Engineer: The target is a DUF2147 domain-containing protein from Paraburkholderia, and the binder is an antibody Fv.

Target: MRRFALPFIATLYCATFSISSFAATSPEAIAGVWSCSGVDEHAGKFTEREVIRLVPGYHDAHSASFNATGTIAGDATYSGEGMVTDGIVVANFISTSDQTDHGILMGKIDPGTPIKMKGRYFETQQSKPNRGTETCTRTGD

Starting binder: VH: EVKLEESGGGLVQPGGSMKLSCAASGFKIEYVQNDWVRQSPEKGLEWVAEIAKASKGSATNYAESVKGRFTISRDDSRSVVYLQMNNLKPEDTGIYYCTGNGMQYWGQGTTLTVSS VL: DIVLTQSPASLAVSLGQRATISCRASESLYKDDNEKLNWFQQKAGQPPKFLIYAADALDSGVPARFSGSGSGTDFSLIIHPVEEDDTAVYFCQQFLKRPYTFGGGTKLEIK

This is the structural model for those sequences.
């Protein structure tokens, strides 16, 4: 009995592993449902549910553009647009019921499992500046 | 640390008046929505009134059953939310809860009894 | 007014098992990419405690054994595994339209 094909199998396993790693870290992974918590300078602790949807056709290997809708516990809802580039997220946001309530967010993706984001925001509400932080975890598609 | 503490409940005769207070700490009350919610064995949990955050003009809204009789208000400098209740009826009897940031934060409640 | 109907009115569940509480709304609660439905826990002698918002989002500090699901008019609160500390009345609440309304409650007991 002779074995002559064993060396060839090891090369195939390495290639398969690399493909799976690239798929898990793509910028398109920002799309989905996120659970966020944070601290607002004026309002204190808050929790928020975010839905992020990709802008069709506006993505590549390094970046993705998106629209987002956020609901803070209670009744406040915000909409926004943004992009992620090399794990850096930038977005605007505006209250759906009060367009004088708007701001900007910058965050960093942590590509672990589950995917997370830590961010800071600044907002203006009728000429009164405000700021805060949030930490988010992707909880669904 | 967020804390809400209601006071001012008690026994009152039908047609009477009562003012509830809600002392808040750990956040600035003008930056969140505040609500009053009551609870009774007959009707369960009932939303009563809201006052929006200051950036939304502190707009007020009321349940139909209390409109014209109840007034929610807020003193930002003292960190207190109020519920002025006039022309009280037996069906207003219950535990009154103050809430902050929508209904995320709750006080312990204060009991109102409207009975002759 | 949006009517919320909870079922069952009460249930008894063995320690470590799954409890499922249903809430049905008289109209869809969907708006702006989320379901405007909250869940609260109320233990005897205590105020309601905020658990879940937007049908499936856990509030900070809520144990992962609590979960919410559903869409439109049909929603569920799931507790798995059930612990002794979960003895309480559970309420759903809609936050879509004034007047904001609550379900009638579901009493959970550990048998």
């Amino acid at each position: 009995m002779r074995r002559f094909a064993l060396p060839f199998i090891a090369t195939l396993y390495c290639a398969t592993f690399s493909i799976s790693s690239f798929a898990a870290t793509s910028p398109e992974a920002i799309a989905g449902v996120w659970s966020c918590s944070g601290v607002d300078e004026h309002a204190g602790k808050f929790t928020e549910r975010e839905v992020i949807r990709l802008v069709p056709g506006y993505h590549d290997a390094h970046s993705a553009s998106f629209n987002a809708t956020g609901t803070i516990a209670g009744d406040a809802t915000y909409s926004g647009e943004g992009m992620v580039t090399d794990g850096i997220v930038v977005a605007n946001f505006i209250s759906t019921s009060d367009q004088t309530d708007h701001g900007i967010l910058m965050g960093k993706i942590d590509p672990g499992t589950p995917i997370k984001m830590k961010g800071r925001y600044f907002e203006t509400q009728q000429s009164k500046p405000n700021r805060g932080t949030e930490t988010c975890t992707r909880t669904g598609d | 640390e967020v804390k809400l503490e209601e006071s001012g409940g008690g026994l009152v005769q039908p047609g009477g008046s009562m003012k509830l207070s809600c002392a808040a700490s750990g956040f600035k009350i003008e930056y969140v929505q505040n609500d009053w919610v009551r609870q009774s064995p007959e009707k369960g949990l009932e939303w009563v009134a809201e006052i929006a955050k200051a950036s939304k003009g502190s707009a007020t809204n009321y349940a139909e059953s209390v409109k014209g009789r109840f007034t929610i208000s807020r003193d930002d400098s003292r960190s207190v939310v109020y519920l002025q209740m006039n022309n009280l009826k037996p069906e207003d009897t219950g535990i009154y809860y103050c809430t902050g940031n929508g209904m995320q934060y709750w006080g312990q409640g204060t009991t109102l009894t409207v009975s002759s | 007014d949006i009517v919320l109907t909870q079922s069952p009115a009460s249930l008894a569940v063995s320690l470590g098992q799954r409890a499922t509480i249903s809430c049905r709304a008289s109209e869809s609660l969907y708006k702006d990419d989320n379901e405007k439905l909250n869940w609260f826990q109320q233990k005897a002698g205590q105020p309601p405690k905020f658990l879940i918002y937007a049908a499936d989002a856990l509030d900070s500090g809520v144990p992962a054994r609590f979960s919410g699901s559903g869409s439109g008019t049909d929603f569920s609160l799931i507790i798995h595994p059930v612990e002794e500390d979960d003895t309480a009345v559970y309420f759903c609440q809609q936050f879509l339209k004034r007047p904001y309304t609550f379900g009638g409650g579901t009493k959970l007991e550990i048998k």

Where do they meet?

Analyst: On a patch of target strands and loops, including His42 to Arg49 and Thr69 to Thr77. Every structure and outcome here is computed rather than measured. H: and L: mark the binder's heavy and light chains, each numbered sequentially; unprefixed residues are the target's.

Engineer: What do L:Asn34 to Asp, L:Ala54 to Lys and L:Ala57 to Val do to affinity?

Analyst: They sharply reduce predicted affinity. Originally, L:Asn34 in CDR-L1 hydrogen-bonds to Thr71, and both CDR-L2 alanines lie by Arg49. The mutant has no reliable placement, but lysine may repel that arginine and valine may crowd it.

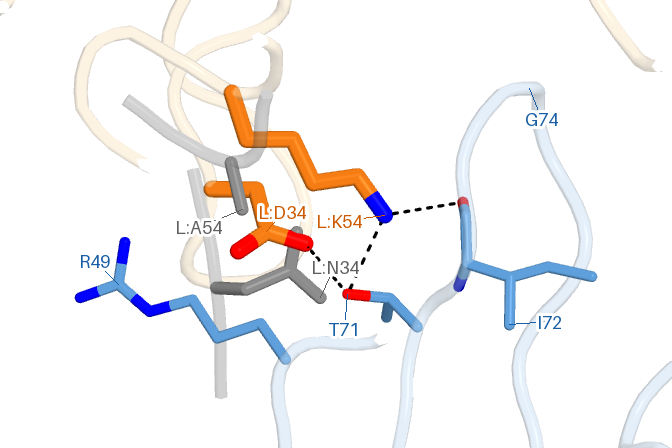
L:Ala54 to Lys and L:Asn34 to Asp near Arg49 and Thr71, with old side chains gray, new ones orange and target residues blue. In every panel, a dashed line is a polar contact in that particular model; a bond that most other predictions lack is treated as absent in the text.

Engineer: Verdict on L:Asp56 to His, L:Asp59 to Phe and L:Phe95 to Val?

Analyst: Detrimental, as modelled. CDR-L2 loses L:Asp56's salt bridge to Arg49 and L:Asp59's hydrogen bond to Thr47. L:Phe59 rests against Thr47 and Ala73, and L:Val95 in CDR-L3 against Asp75, apparently without compensating.

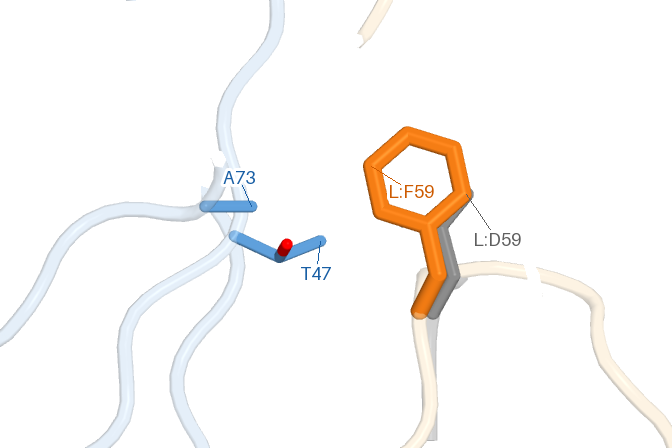
L:Asp59 to Phe beside Thr47 and Ala73.

Engineer: By your best estimate, do H:Tyr31 to Phe, H:Ser55 to Gly and L:Asp33 to Ser strengthen, weaken or preserve binding?

Analyst: They weaken it greatly, by this prediction, leaving no credible complex. In the running best, H:Tyr31 covers His42 and Ala43, H:Ser55 has a backbone hydrogen bond with Gln126, and L:Asp33 engages Arg49, Arg53 and Thr69. Removing the charge that pairs with Arg53 may contribute.

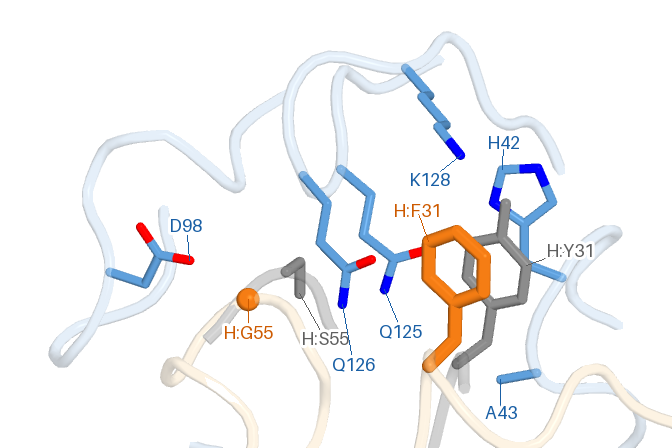
H:Tyr31 to Phe and H:Ser55 to Gly, with His42, Ala43 and Gln126.

Engineer: Before I order H:Ser55 to Asp, L:Asp32 to Ala and L:Ala57 to Thr, do they hurt binding?

Analyst: Yes, predicted binding suffers badly. The original residues touch Gln126, Thr77 and Arg49 respectively, while the new contacts are too uncertain to read. An aspartate in CDR-H2 might be repelled by nearby Asp98 and Asp101.

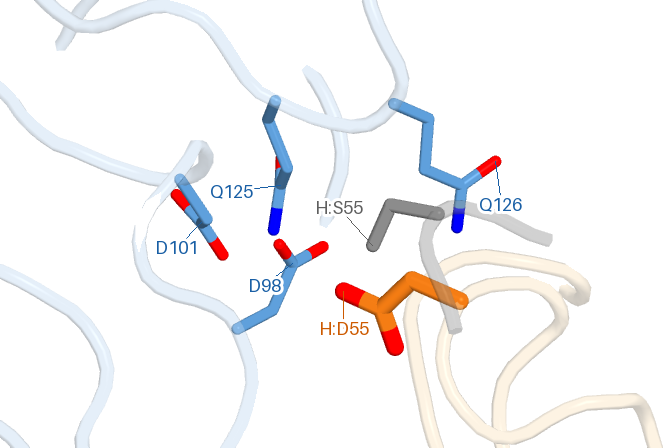
H:Ser55 to Asp among Asp98, Asp101 and Gln126.

Engineer: Tell me whether the mutant with L:Asp33 to Ser, L:Asp56 to Ser and L:Asp59 to Gln gains or loses affinity.

Analyst: It loses a great deal of computed affinity, and no dependable pose emerges. Removing three negative charges, two paired with Arg53 and Arg49, plausibly leaves this basic patch poorly matched.

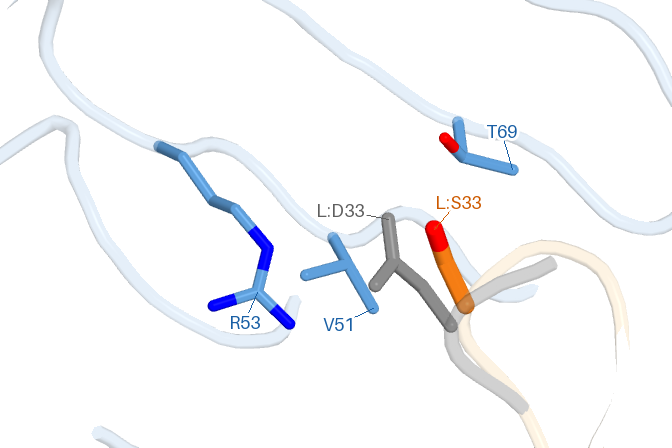
L:Asp33 to Ser, overlaid on the earlier pose near Arg53 and Thr69.

Engineer: Is the mutant with H:Gly102 to Glu, L:Tyr30 to Lys and L:Asp33 to Phe a poorer binder than the running best?

Analyst: Yes, it is predicted to be far poorer, with no trustworthy placement. L:Tyr30 has no stable contact to lose, but phenylalanine cannot replace L:Asp33's salt bridge, and glutamate in CDR-H3 may crowd Gly74.

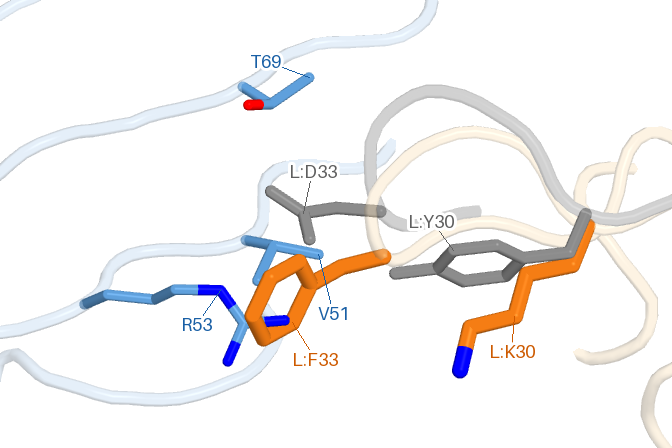
L:Asp33 to Phe and L:Tyr30 to Lys, overlaid on the earlier pose with Val51, Arg53 and Thr69.

Engineer: What do H:Lys28 to Gly, H:Gln104 to Val and L:Phe95 to Arg do to affinity?

Analyst: They raise predicted affinity, making this the running best. H:Val104 in CDR-H3 settles against Ala73, which glutamine only grazes, and that nonpolar match may help. H:Gly28 loosens contact with His42, and L:Arg95 just brushes Gly74. Elsewhere, L:Tyr53 gains a hydrogen bond to Thr47. No single mutation can be credited.

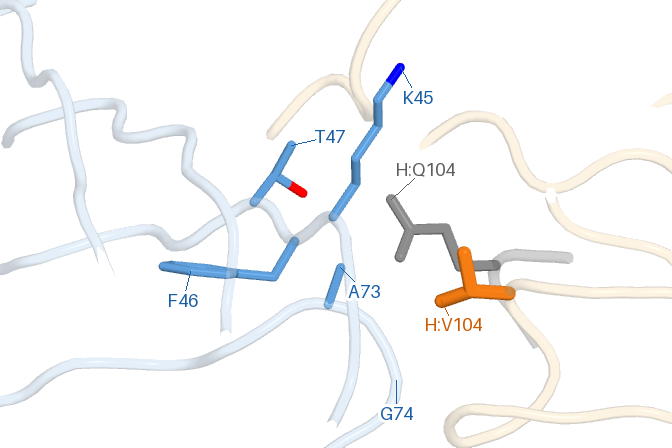
H:Gln104 to Val near Lys45, Thr47 and Ala73.

Engineer: Verdict on H:Tyr31 to Phe, L:Tyr53 to Arg and L:Leu58 to Ile?

Analyst: Detrimental, the predictions say. H:Phe31 keeps the His42 contact, and L:Ile58 stays peripheral. Framework residue L:Arg53 hydrogen-bonds to Thr47 and Thr71 but lacks the tyrosine's contact with Ala73, which H:Val104 and L:Phe50 also lose. The ring may hold that nonpolar cluster together.

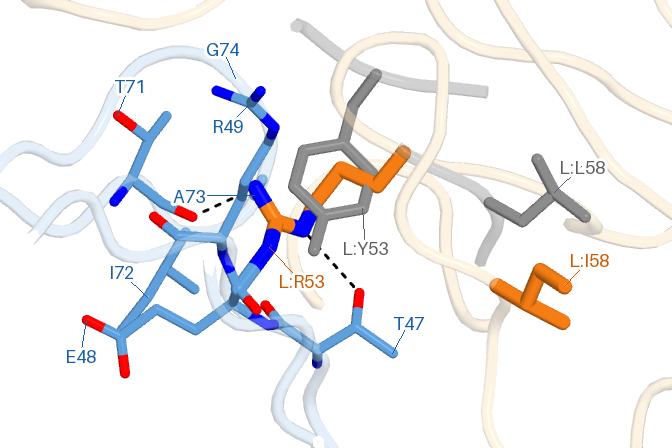
L:Tyr53 to Arg and L:Leu58 to Ile, with Thr47, Glu48, Thr71 and Ala73.

Engineer: Would you estimate that H:Tyr105 to Phe, L:Tyr30 to Leu and L:Asn34 to Val strengthen, weaken or preserve binding?

Analyst: They strengthen it, as modelled, and all carry forward. H:Phe105 lies against Lys45, which tyrosine only skims, perhaps suiting lysine's hydrocarbon stem. L:Leu30 makes no lasting contact, and L:Val34 gives up the Thr71 hydrogen bond. Meanwhile, H:Phe27 meets Ala43, and L:Ser60 gains a backbone hydrogen bond with Thr47.

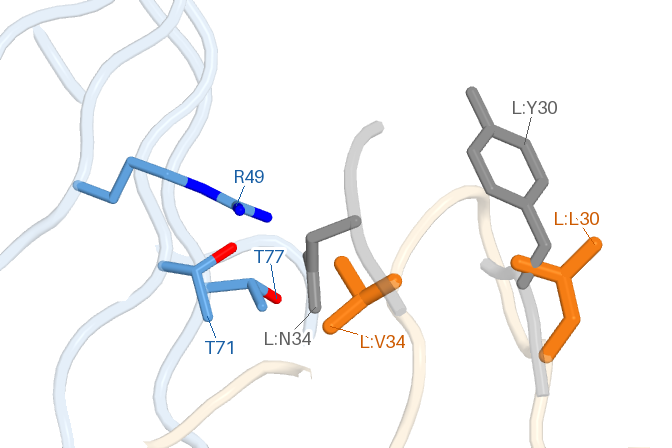
L:Asn34 to Val and L:Tyr30 to Leu, with Arg49, Thr71 and Thr77.

Engineer: Before I order H:Val32 to Ile, H:Phe105 to Tyr and L:Ser60 to Lys, do they hurt binding?

Analyst: Yes, expected binding suffers severely. H:Ile32 loses the Ala43 contact, H:Tyr105 again only skims Lys45, and L:Lys60 loses the Thr47 bond. H:Phe27 also leaves Ala43, suggesting that CDR-H1 has little room for extra bulk.

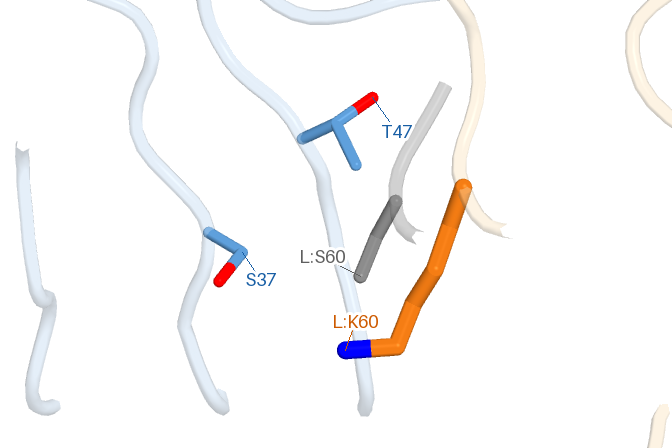
L:Ser60 to Lys beside Ser37 and Thr47.

Engineer: Does the mutant with H:Ala54 to Ile, H:Asn101 to His and L:Asp56 to Ser gain or lose affinity?

Analyst: It gains predicted affinity and becomes the running best. H:His101 in CDR-H3 lightly touches a broader surface, now including Ala43, Phe46, Ile72 and Asp75, and may fill space better. H:Ile54 has no persistent contact. L:Ser56 hydrogen-bonds to Arg49, so the salt bridge appears dispensable here. These contacts do not clearly explain the gain.

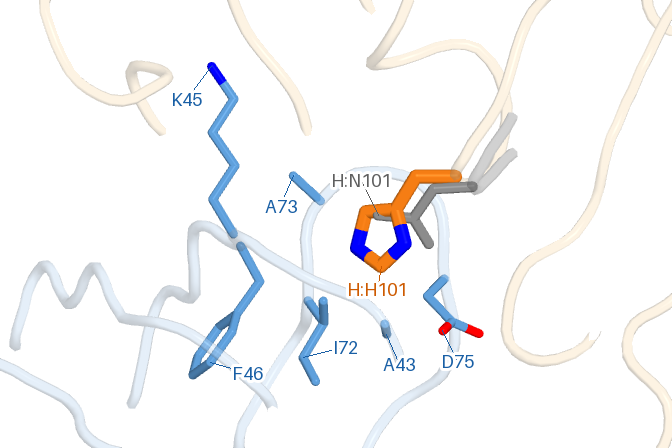
H:Asn101 to His among Ala43, Phe46, Ile72 and Asp75.

Engineer: Do H:Phe27 to His, H:Gly102 to Arg and L:Ser60 to Gly make a poorer binder than the running best?

Analyst: Yes, a poorer one by prediction, although H:His27 still meets Ala43 and H:Arg102 adds a salt bridge to Asp75. Losses may outweigh that: L:Gly60 drops the Thr47 bond, H:Tyr31 leaves Ala43, and H:Lys56 no longer bonds to Ser97.

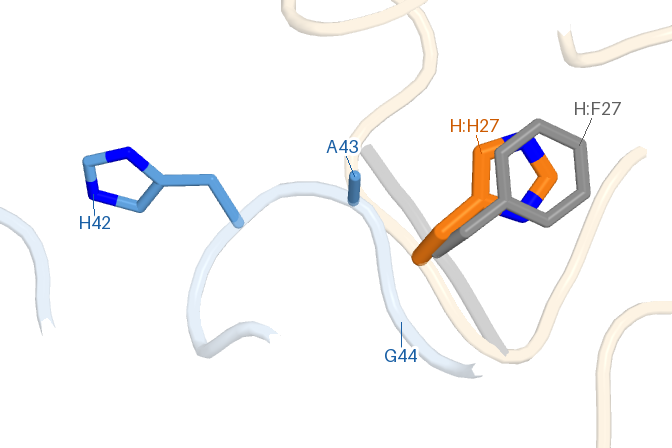
H:Phe27 to His beside His42, Ala43 and Gly44.

Engineer: What do H:Phe27 to Arg, H:Tyr31 to Gln and H:Gly102 to Asp do to affinity?

Analyst: They reduce computed affinity steeply, leaving the pose unresolved. Flexible polar side chains replace two rings at the His42 and Ala43 loop, probably sacrificing packing, while aspartate puts a charge by Gly74.

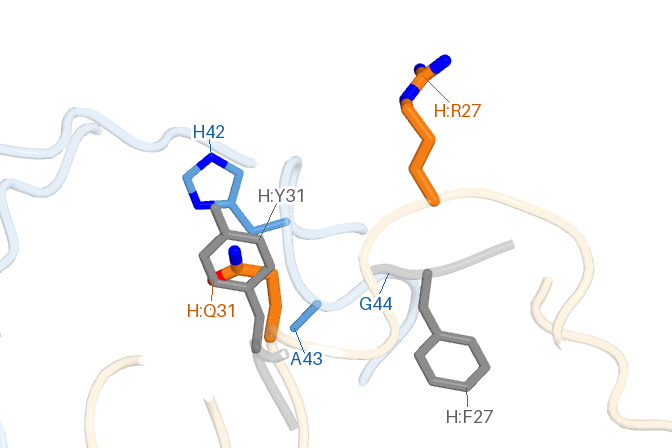
H:Tyr31 to Gln and H:Phe27 to Arg, overlaid on the earlier pose near His42 and Ala43.

Engineer: Verdict on H:Tyr31 to His, H:Val32 to Ser and H:Lys56 to Ser?

Analyst: Detrimental, as computed. H:His31 retains contact with His42 and Ala43, but H:Ser32 loses Ala43, and H:Ser56, presumably too short, loses the Ser97 hydrogen bond. H:Phe105 also comes away from Lys45.

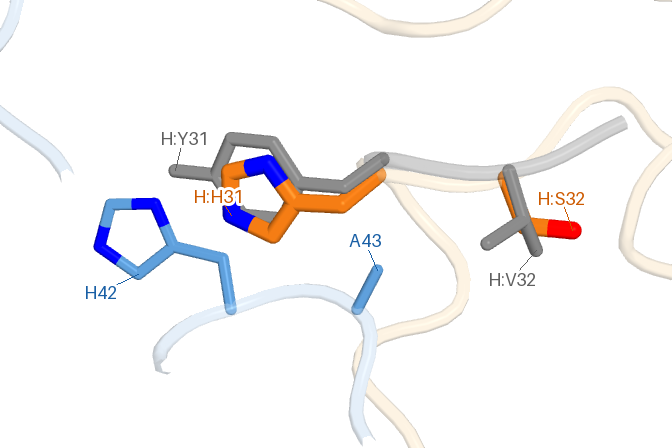
H:Tyr31 to His and H:Val32 to Ser beside His42 and Ala43.

Engineer: Which design is best overall?

Analyst: The one carrying H:Gly28, H:Ile54, H:His101, H:Val104, H:Phe105, L:Leu30, L:Val34, L:Ser56 and L:Arg95. It is predicted to bind far better than the start, with a confidently modelled interface.

Final binder: VH: EVKLEESGGGLVQPGGSMKLSCAASGFGIEYVQNDWVRQSPEKGLEWVAEIAKISKGSATNYAESVKGRFTISRDDSRSVVYLQMNNLKPEDTGIYYCTGHGMVFWGQGTTLTVSS VL: DIVLTQSPASLAVSLGQRATISCRASESLLKDDVEKLNWFQQKAGQPPKFLIYAASALDSGVPARFSGSGSGTDFSLIIHPVEEDDTAVYFCQQRLKRPYTFGGGTKLEIK

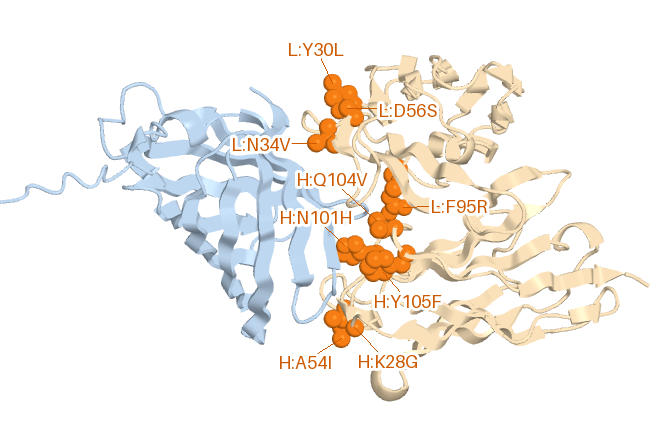
The final complex, with the target pale blue, the binder pale orange and changed side chains as orange spheres.

Engineer: What does this target want from a binder?

Analyst: The predictions favor nonpolar packing around two alanines. Aromatic H:Phe27 and H:Tyr31 join compact H:Val32 at Ala43, while H:Val104, L:Phe50 and L:Tyr53 surround Ala73. L:Tyr53 also hydrogen-bonds to the backbone of Glu48 and Arg49, and nonpolar H:Val2 and H:Phe105 lie against Lys45.

Around that packing, they favor small residues and polar partners: L:Ser56 and L:Ala57 at Arg49, L:Asp59 and L:Ser60 at Thr47, and the long, basic H:Lys53 and H:Lys56 at Asp75 and Ser97.

They disfavor mutants that replace the CDR-H1 rings or L:Tyr53, resize H:Val32 or L:Ser60, enlarge L:Ala57, or put a charge at H:Gly102. Those replacing H:Ser55 or L:Asp33 also fare badly, though L:Asp33 has no steady final contact. Since mutations always come in groups, each preference remains an inference.